Target, ubiquitin-conjugating enzyme E2 14 from flowering plants (Mesangiospermae): MANNQASLLLQKQLKDLCKKPVDGFSAGLVDEKNVFQWSVSIMGPPDTLYEGGFFNAIMSFPENYPVSPPTVTFTSEMWHPNVYSDGKVCISILHPPGDDPHGYELASERWTPVHTVESIVLSIISMLSGPNDESPANVEAAKEWRDNRAEFRKKVSRCVRRSQEML

Starting design, an 82-residue minibinder: EDLSEEDYEEIFEELIKYLIENKGKDFEEIKKELKKVRKKMKKKLKLKDRLRIFYRVLYKYLSEVSDFFLEHKKEILRILFQ

Folding the sequences together gives this model.
């Protein structure tokens, strides 16, 4: 029952993104038979350090979606304070409830079932447009962003070039 | 006169819309259009600036063209920019 509901919702959300495209974003299924794994492309927003980048990622959805959030993992090289070295995106919208070892987080700061793939994508684009350190997944990138913006820019520029696959 | 950055944007936007509308056609036919676009472009702007403008236009249309672009990326870029 929950698996059927999640599958139908994901099919609808994929159709909705085709009807109302989000700039800089494209989505499809890794396998046409499995709606729980999406192959996505995210371009770096204009007028950001990521401009011209063509970044690939996998969104993996749980069987109880939208009760639990998906994971989003860049498969392209990415240098960003909120992206782990293995590519996993670490932003509060993707954190399931109850993962706060020191107490309660505000419900509005964590995953809730009202979120959609569109809202997740917009959050990731916002993350790229204005790197902010809420909860750093990459401490070195966060330190460079704060204290050595030139080195941060250099490493992001390398990511952009590699994502383009062109000399 | 020389082409402005806005002129390049218009050229690339027309190309991307053509690709969206014609992605079911034989790619050899699409190559002919890519070559026409290359000829329209004068080499006043450096390669990196022409690529930047191309990617800004692609950003606006990515959801409609990404599968086609990914399948033919190397050949499209080679024809347009080499």
């Amino acid at each position: 029952m929950a698996n059927n509901q999640a599958s139908l919702l994901l099919q609808k959300q994929l159709k909705d993104l085709c009807k109302k495209p989000v700039d800089g974003f494209s989505a499809g299924l890794v396998d046409e038979k499995n709606v729980f794994q999406w192959s996505v492309s995210i371009m770096g927003p204009p007028d950001t350090l990521y401009e011209g980048g063509f970044f690939n990622a996998i969104m993996s959805f749980p069987e109880n979606y939208p009760v639990s959030p998906p994971t989003v993992t860049f498969t392209s090289e990415m240098w960003h304070p909120n992206v782990y070295s293995d590519g996993k995106v670490c932003i509060s919208i993707l954190h399931p409830p109850g993962d706060d070892p020191h107490g309660y987080e505000l419900a509005s700061e964590r995953w809730t079932p009202v979120h959609t793939v569109e809202s997740i994508v917009l959050s990731i684009i916002s993350m790229l447009s204005g790197p902010n350190d809420e909860s750093p997944a990459n401490v070195e990138a966060a330190k460079e962003w704060r204290d050595n913006r030139a080195e941060f820019r250099k490493k992001v520029s390398r990511c952009v070039r590699r994502s383009q696959e062109m000399l | 006169e020389d082409l402005s950055e806005e002129d390049y944007e218009e050229i690339f936007e027309e190309l991307i819309k053509y690709l969206i509308e014609n992605k079911g056609k034989d790619f050899e036919e699409i190559k002919k259009e890519l070559k026409k676009v290359r000829k329209k472009m004068k080499k006043k702007l450096k390669l990196k600036d022409r690529l930047r403008i191309f990617y800004r236009v692609l950003y606006k249309y990515l959801s409609e063209v990404s599968d086609f672009f990914l399948e033919h990326k190397k050949e499209i870029l080679r024809i347009l920019f080499q």

The site centers on target strands carrying Phe25, Ser26, Ser41, Met43 and Phe54. Around them lie the target's Pro21 to Gly24 loop, a loop bearing acidic Asp47 and Glu51, and its C-terminal end. The binder meets this surface with its third helix, where every substitution below sits. All structures and outcomes here are computed predictions that no measurement has verified.

## Round 1: Leu62 and Ser66

If leucine 62 to tryptophan and serine 66 to glutamate are introduced, the predicted verdict for binding is improvement. Trp62 keeps leucine's contacts with target Gly24, Phe25, Met43 and Phe54, gives up target Ser26, and adds a hydrogen bond to target Ser41. Glu66 retains the hydrogen bond to target Ser26 and lies against that residue and target Ser41. Some packing by binder Tyr55 and Leu70 is lost. Both substitutions carry forward, with their separate shares unknown.

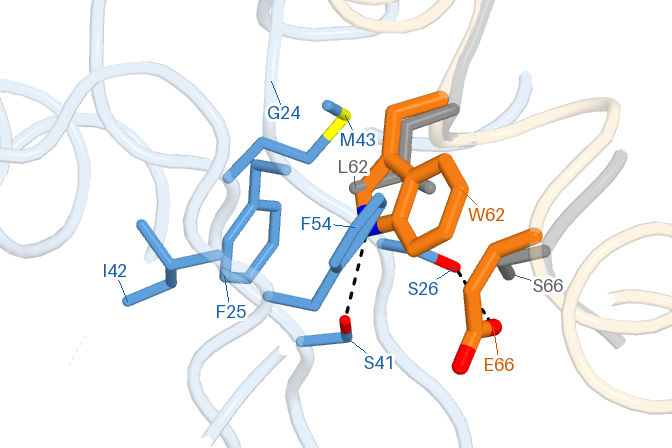
Leucine 62 to tryptophan and serine 66 to glutamate, with old side chains gray, new ones orange, and target residues including Ser26, Ser41 and Phe54 blue. Throughout, dashed lines are the polar contacts of just the one model drawn; only those that persist from model to model count as bonds in the text.

## Round 2: Lys60 and Trp62

It seems that lysine 60 to asparagine and tryptophan 62 to isoleucine, when placed in the running best, are highly unfavorable to predicted binding. The binder can no longer be placed reliably. Lys60 only grazes target Asp23, so the likelier cause is losing tryptophan's broad ring and hydrogen bond, though neither change is tested alone.

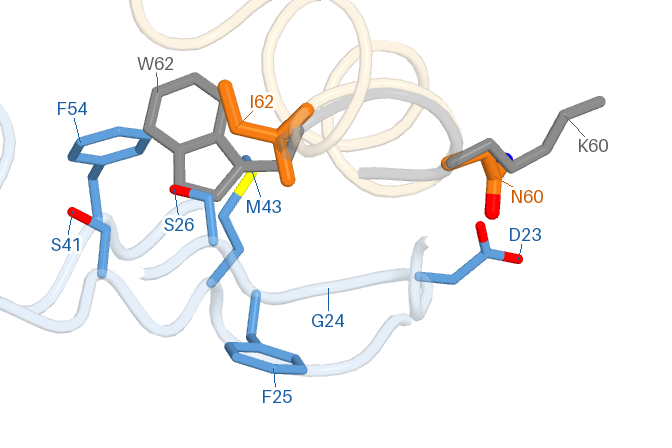
Lysine 60 to asparagine and tryptophan 62 to isoleucine, with target Asp23, Ser41 and Phe54.

## Round 3: Lys60 and Leu70

The modelled interaction between the target and the variant with lysine 60 to glycine and leucine 70 to valine suffers greatly. Faint contacts with target Asp23 and Leu167 disappear and the binder shifts. Its Leu58 leaves target Phe54, and its hydrogen bonds to target Gly24 and Ser41 break. Glycine and valine both suit helices less well than the residues they replace, which may unsettle the binding helix.

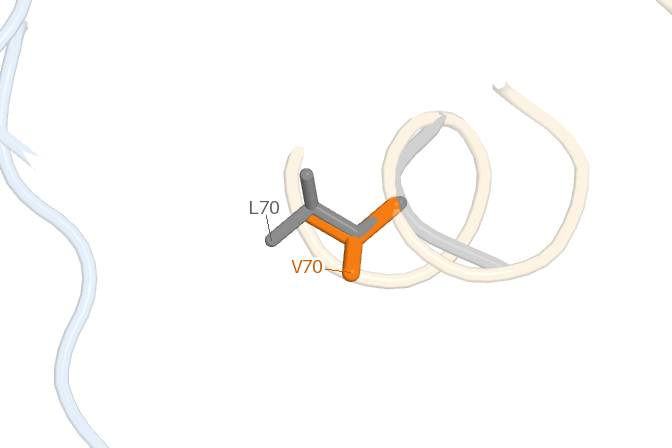
Leucine 70 to valine, with no target residue near enough to draw.

## Round 4: Arg52

If arginine 52 to histidine is introduced, the predicted verdict is severe impairment. No dependable binding arrangement emerges, although Arg52 only brushes target Glu51. Positive charge near the acidic loop may matter, but so slight a contact does not explain the loss.

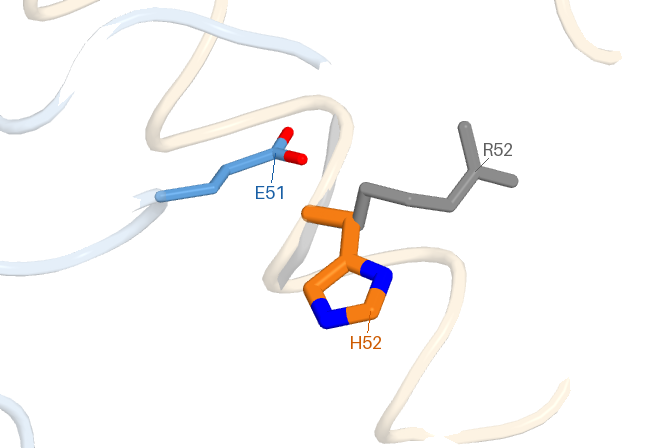
Arginine 52 to histidine, with target Glu51.

## Round 5: Lys60

Lysine 60 to arginine, placed in the running best, seems inconsequential for predicted binding. Both side chains are long and positive, and both just reach target Asp23. Lysine stays.

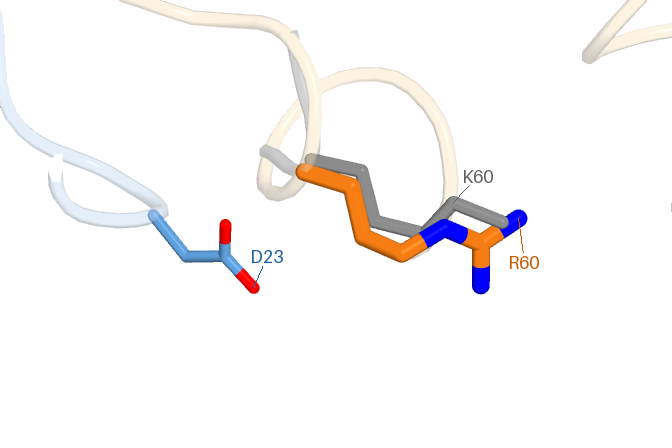
Lysine 60 to arginine, with target Asp23.

## Round 6: Tyr55 and Tyr59

With tyrosine 55 to phenylalanine and tyrosine 59 to phenylalanine, the computed interaction suffers badly. In the running best, Tyr55 rests on target Gly52 and Phe54, while Tyr59 lies among target Asp23, Gly24 and Met43 through Pro46. The variant keeps both rings yet has no trustworthy placement, suggesting that at least one hydroxyl matters.

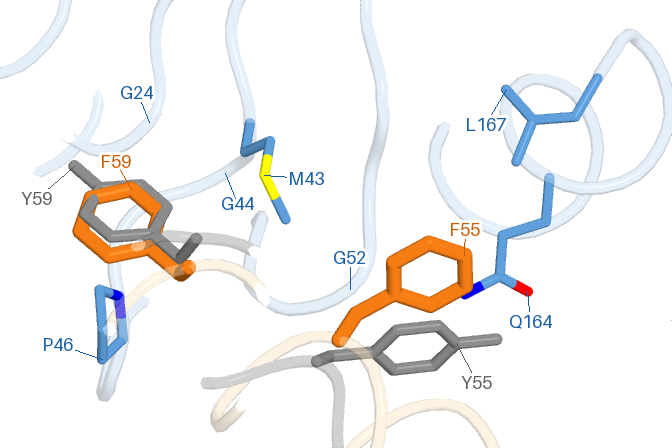
Tyrosines 55 and 59 to phenylalanine, with target Gly24, Met43, Pro46 and Gly52.

## Round 7: Tyr59

If tyrosine 59 to threonine is introduced, the expected verdict is a large impairment. The binder's position becomes uncertain. A short, branched side chain probably cannot span the target loops as the ring does, packing that may also support Tyr59's backbone hydrogen bond to target Gly24.

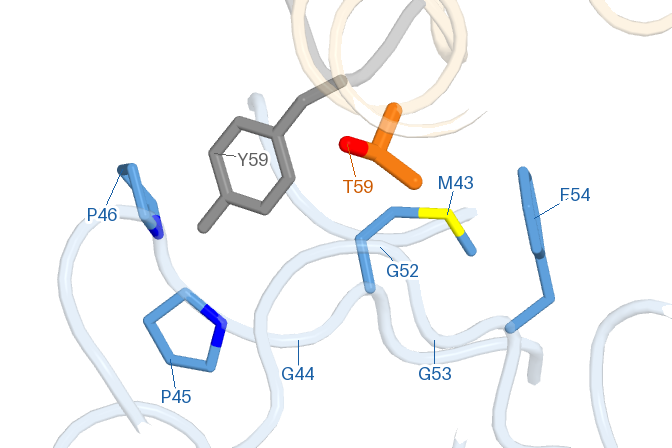
Tyrosine 59 to threonine, with target Met43, Gly44, Pro45 and Pro46.

## Round 8: Leu70

It seems that leucine 70 to glutamine, placed in the running best, is favorable to predicted binding. A light contact with target Leu167 gives way to light contacts with target Ser41 and Asn56, and binder Lys73 also leaves target Leu167. An amide may suit these polar neighbors, though the contacts are too faint for a firm explanation. Gln70 carries forward.

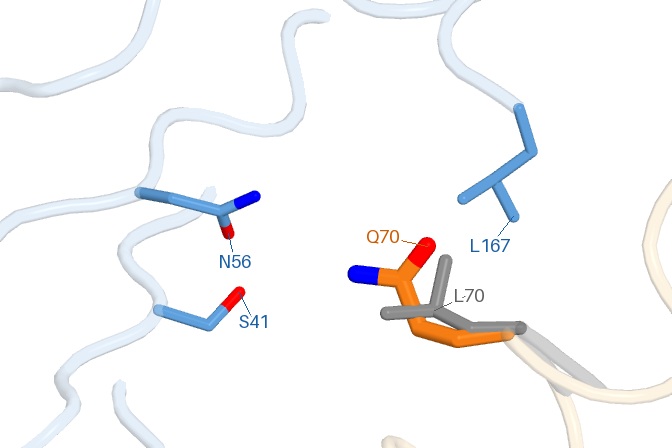
Leucine 70 to glutamine, with target Ser41, Asn56 and Leu167.

## Round 9: Phe69

The modelled interaction between the target and the phenylalanine 69 to tyrosine variant benefits. Either ring sits against target Phe54, and no new hydrogen bond appears, so the contacts leave the gain unexplained. Tyr69 joins the running best.

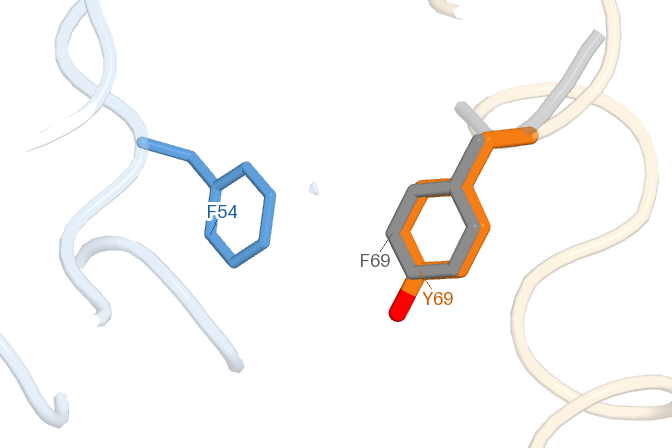
Phenylalanine 69 to tyrosine, with target Phe54.

## Round 10: Lys73

If lysine 73 to arginine is introduced, the predicted verdict is essentially no change. Lysine skims target Gln164 and Glu165, while arginine skims target Gln164, Met166 and Leu167. Neither appears to grip the target's C-terminal end, and lysine stays.

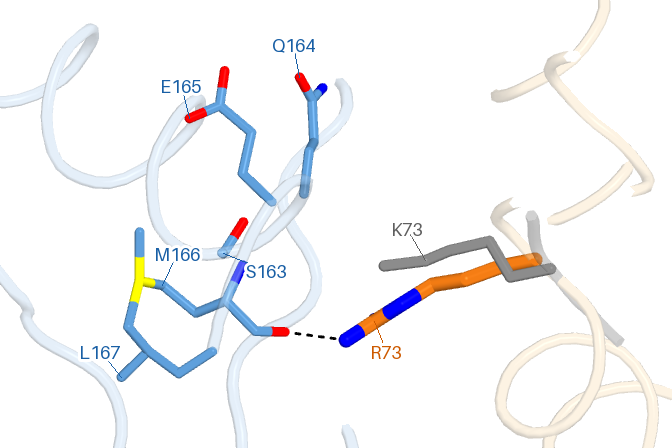
Lysine 73 to arginine, with target Ser163 through Leu167.

## Round 11: Tyr55

Tyrosine 55 to phenylalanine, placed alone in the running best, seems strongly unfavorable to predicted binding. Tyr55 lies against target Gly52, Phe54 and Gln164, and without its hydroxyl no convincing complex emerges. This isolates the hydroxyl as important, although no hydrogen bond is seen that would explain why.

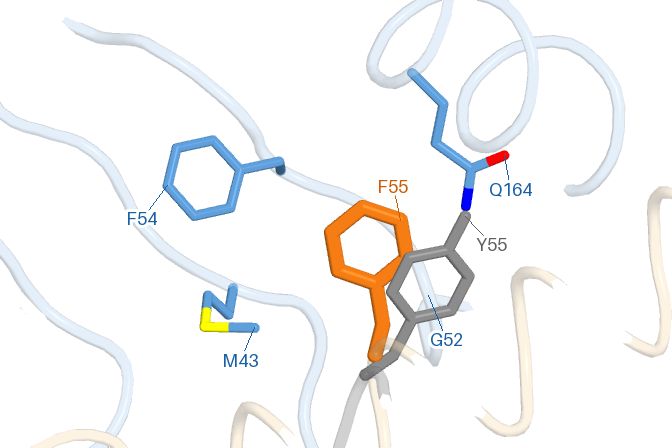
Tyrosine 55 to phenylalanine, with target Gly52, Phe54 and Gln164.

## Round 12: Ser63

The computed interaction between the target and the serine 63 to glutamate variant suffers heavily. Ser63 tucks against target Pro21, close enough for a hydrogen bond between its backbone and that of target Phe25. The variant has no reliable placement, perhaps because a long, charged side chain prevents this close approach.

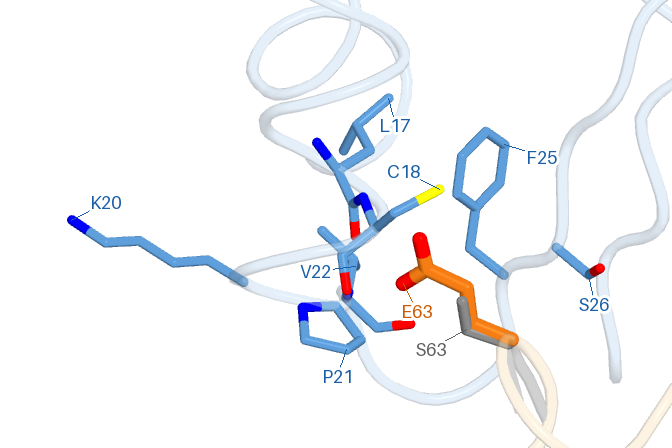
Serine 63 to glutamate, with target Leu17, Pro21 and Phe25.

## Round 13: Ser63 and Lys73

If serine 63 to leucine and lysine 73 to valine are introduced, the expected verdict is major impairment. How the binder would sit is unresolved. Leucine may crowd target Pro21, which would make size the problem at position 63, but valine also removes a charge near target Glu165 and could share the blame.

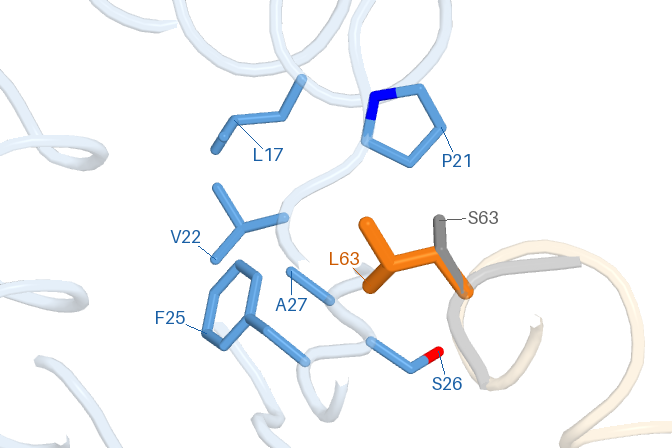
Serine 63 to leucine, with target Leu17, Pro21 and Phe25.

## Round 14: Trp62 and Ser63

It seems that tryptophan 62 to histidine and serine 63 to threonine are very unfavorable to predicted binding. No well-defined complex results. Histidine offers less surface to target Phe25, Met43 and Phe54, while threonine adds a methyl group near target Pro21. Either or both could be responsible.

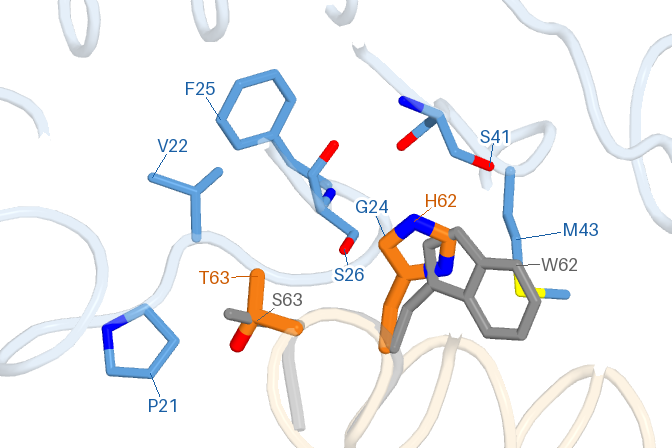
Tryptophan 62 to histidine and serine 63 to threonine, with target Pro21, Phe25, Ser41 and Met43.

## Round 15: Arg56

The modelled interaction between the target and the arginine 56 to lysine variant is largely unaffected. Arg56 lies against target Pro46 and forms salt bridges with target Asp47 and Glu51, whereas lysine only grazes that proline. The bridges may add little because water competes for surface charges. Arginine stays.

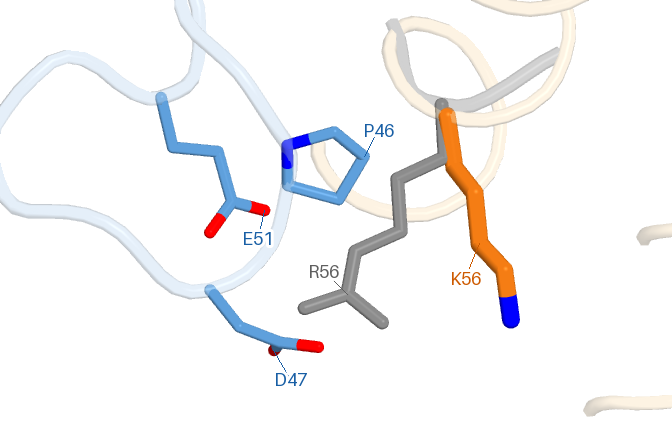
Arginine 56 to lysine, with target Pro46, Asp47 and Glu51.

## Round 16: Tyr59 and Lys73

If tyrosine 59 to phenylalanine and lysine 73 to glutamine are introduced, the predicted verdict is steep impairment. The binder cannot be positioned with confidence. Tyr59 is packed extensively between target loops while Lys73 makes only glancing contact, so the missing hydroxyl is the stronger suspect, though it is not isolated.

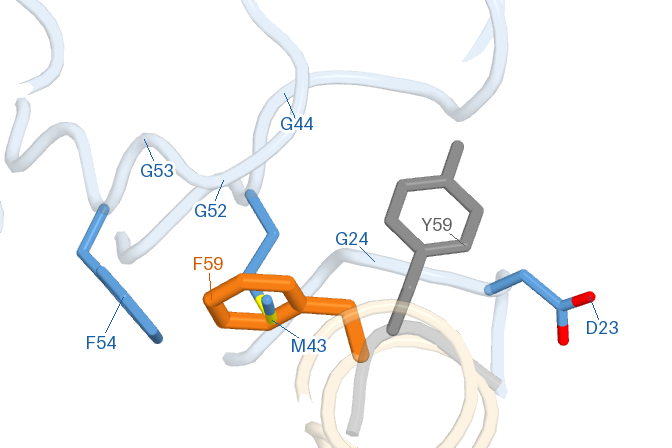
Tyrosine 59 to phenylalanine, with target Asp23, Gly24, Met43 and Gly44.

## Round 17: Glu66 and Gln70

Glutamate 66 to histidine and glutamine 70 to leucine, placed in the running best, seem favorable to predicted binding. His66 rests on target Ser26, without glutamate's hydrogen bond or its contact with target Ser41. Leu70 now settles against target Leu167, a nonpolar pairing. Since glutamine fares better than leucine in round 8, the preference at 70 may depend on its neighbors, or histidine may supply the gain. Both substitutions are kept.

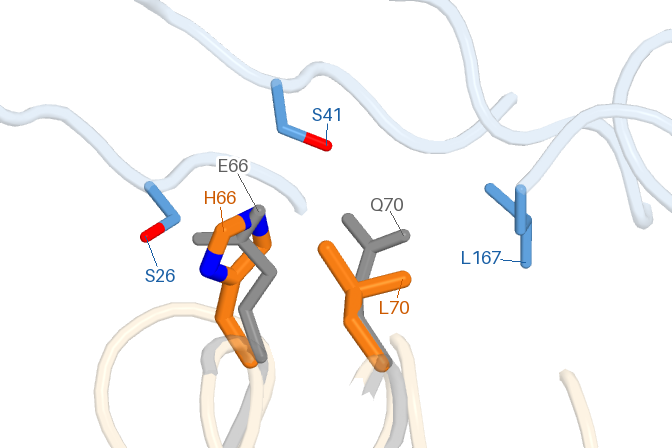
Glutamate 66 to histidine and glutamine 70 to leucine, with target Ser26, Ser41 and Leu167.

## The resulting design

The round 17 variant is the overall best and is predicted to bind far better than the start, with a confidently modelled interface. It differs from the start by Trp62, His66 and Tyr69.

Final sequence: EDLSEEDYEEIFEELIKYLIENKGKDFEEIKKELKKVRKKMKKKLKLKDRLRIFYRVLYKYWSEVHDFYLEHKKEILRILFQ

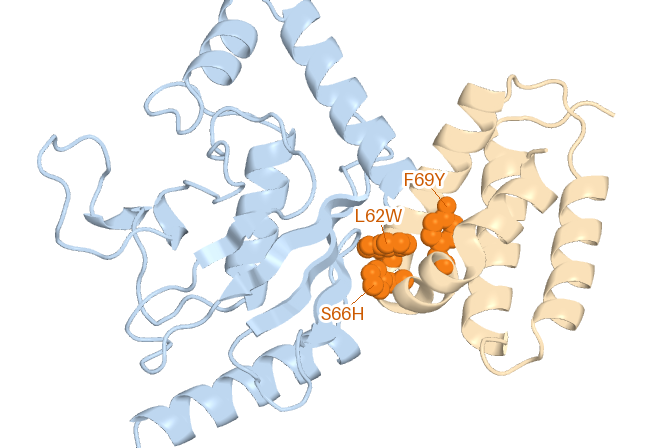
The whole final complex, with the target pale blue, the binder pale orange, and side chains that differ from the start as orange spheres.

## What this target wants

The predictions favor a helix that lays large aromatic side chains across target Gly24, Met43 and Phe54. Binder Tyr55, Tyr59 and Trp62 form that core, supported by Leu58. The hydroxyl matters at 55 and possibly at 59, while tryptophan at 62 combines broad packing with a hydrogen bond to target Ser41. Beside them, small Ser63 appears to allow close backbone contact with target Phe25.

Toward the binder's edges, the predictions prefer tyrosine to phenylalanine at 69 and arginine to histidine at 52, and they favor His66 paired with Leu70. Lysine and arginine serve about equally at 56, 60 and 73. They argue against shrinking the core aromatics, removing their hydroxyls, enlarging residue 63 or, more tentatively, placing poor helix formers even where contact is slight.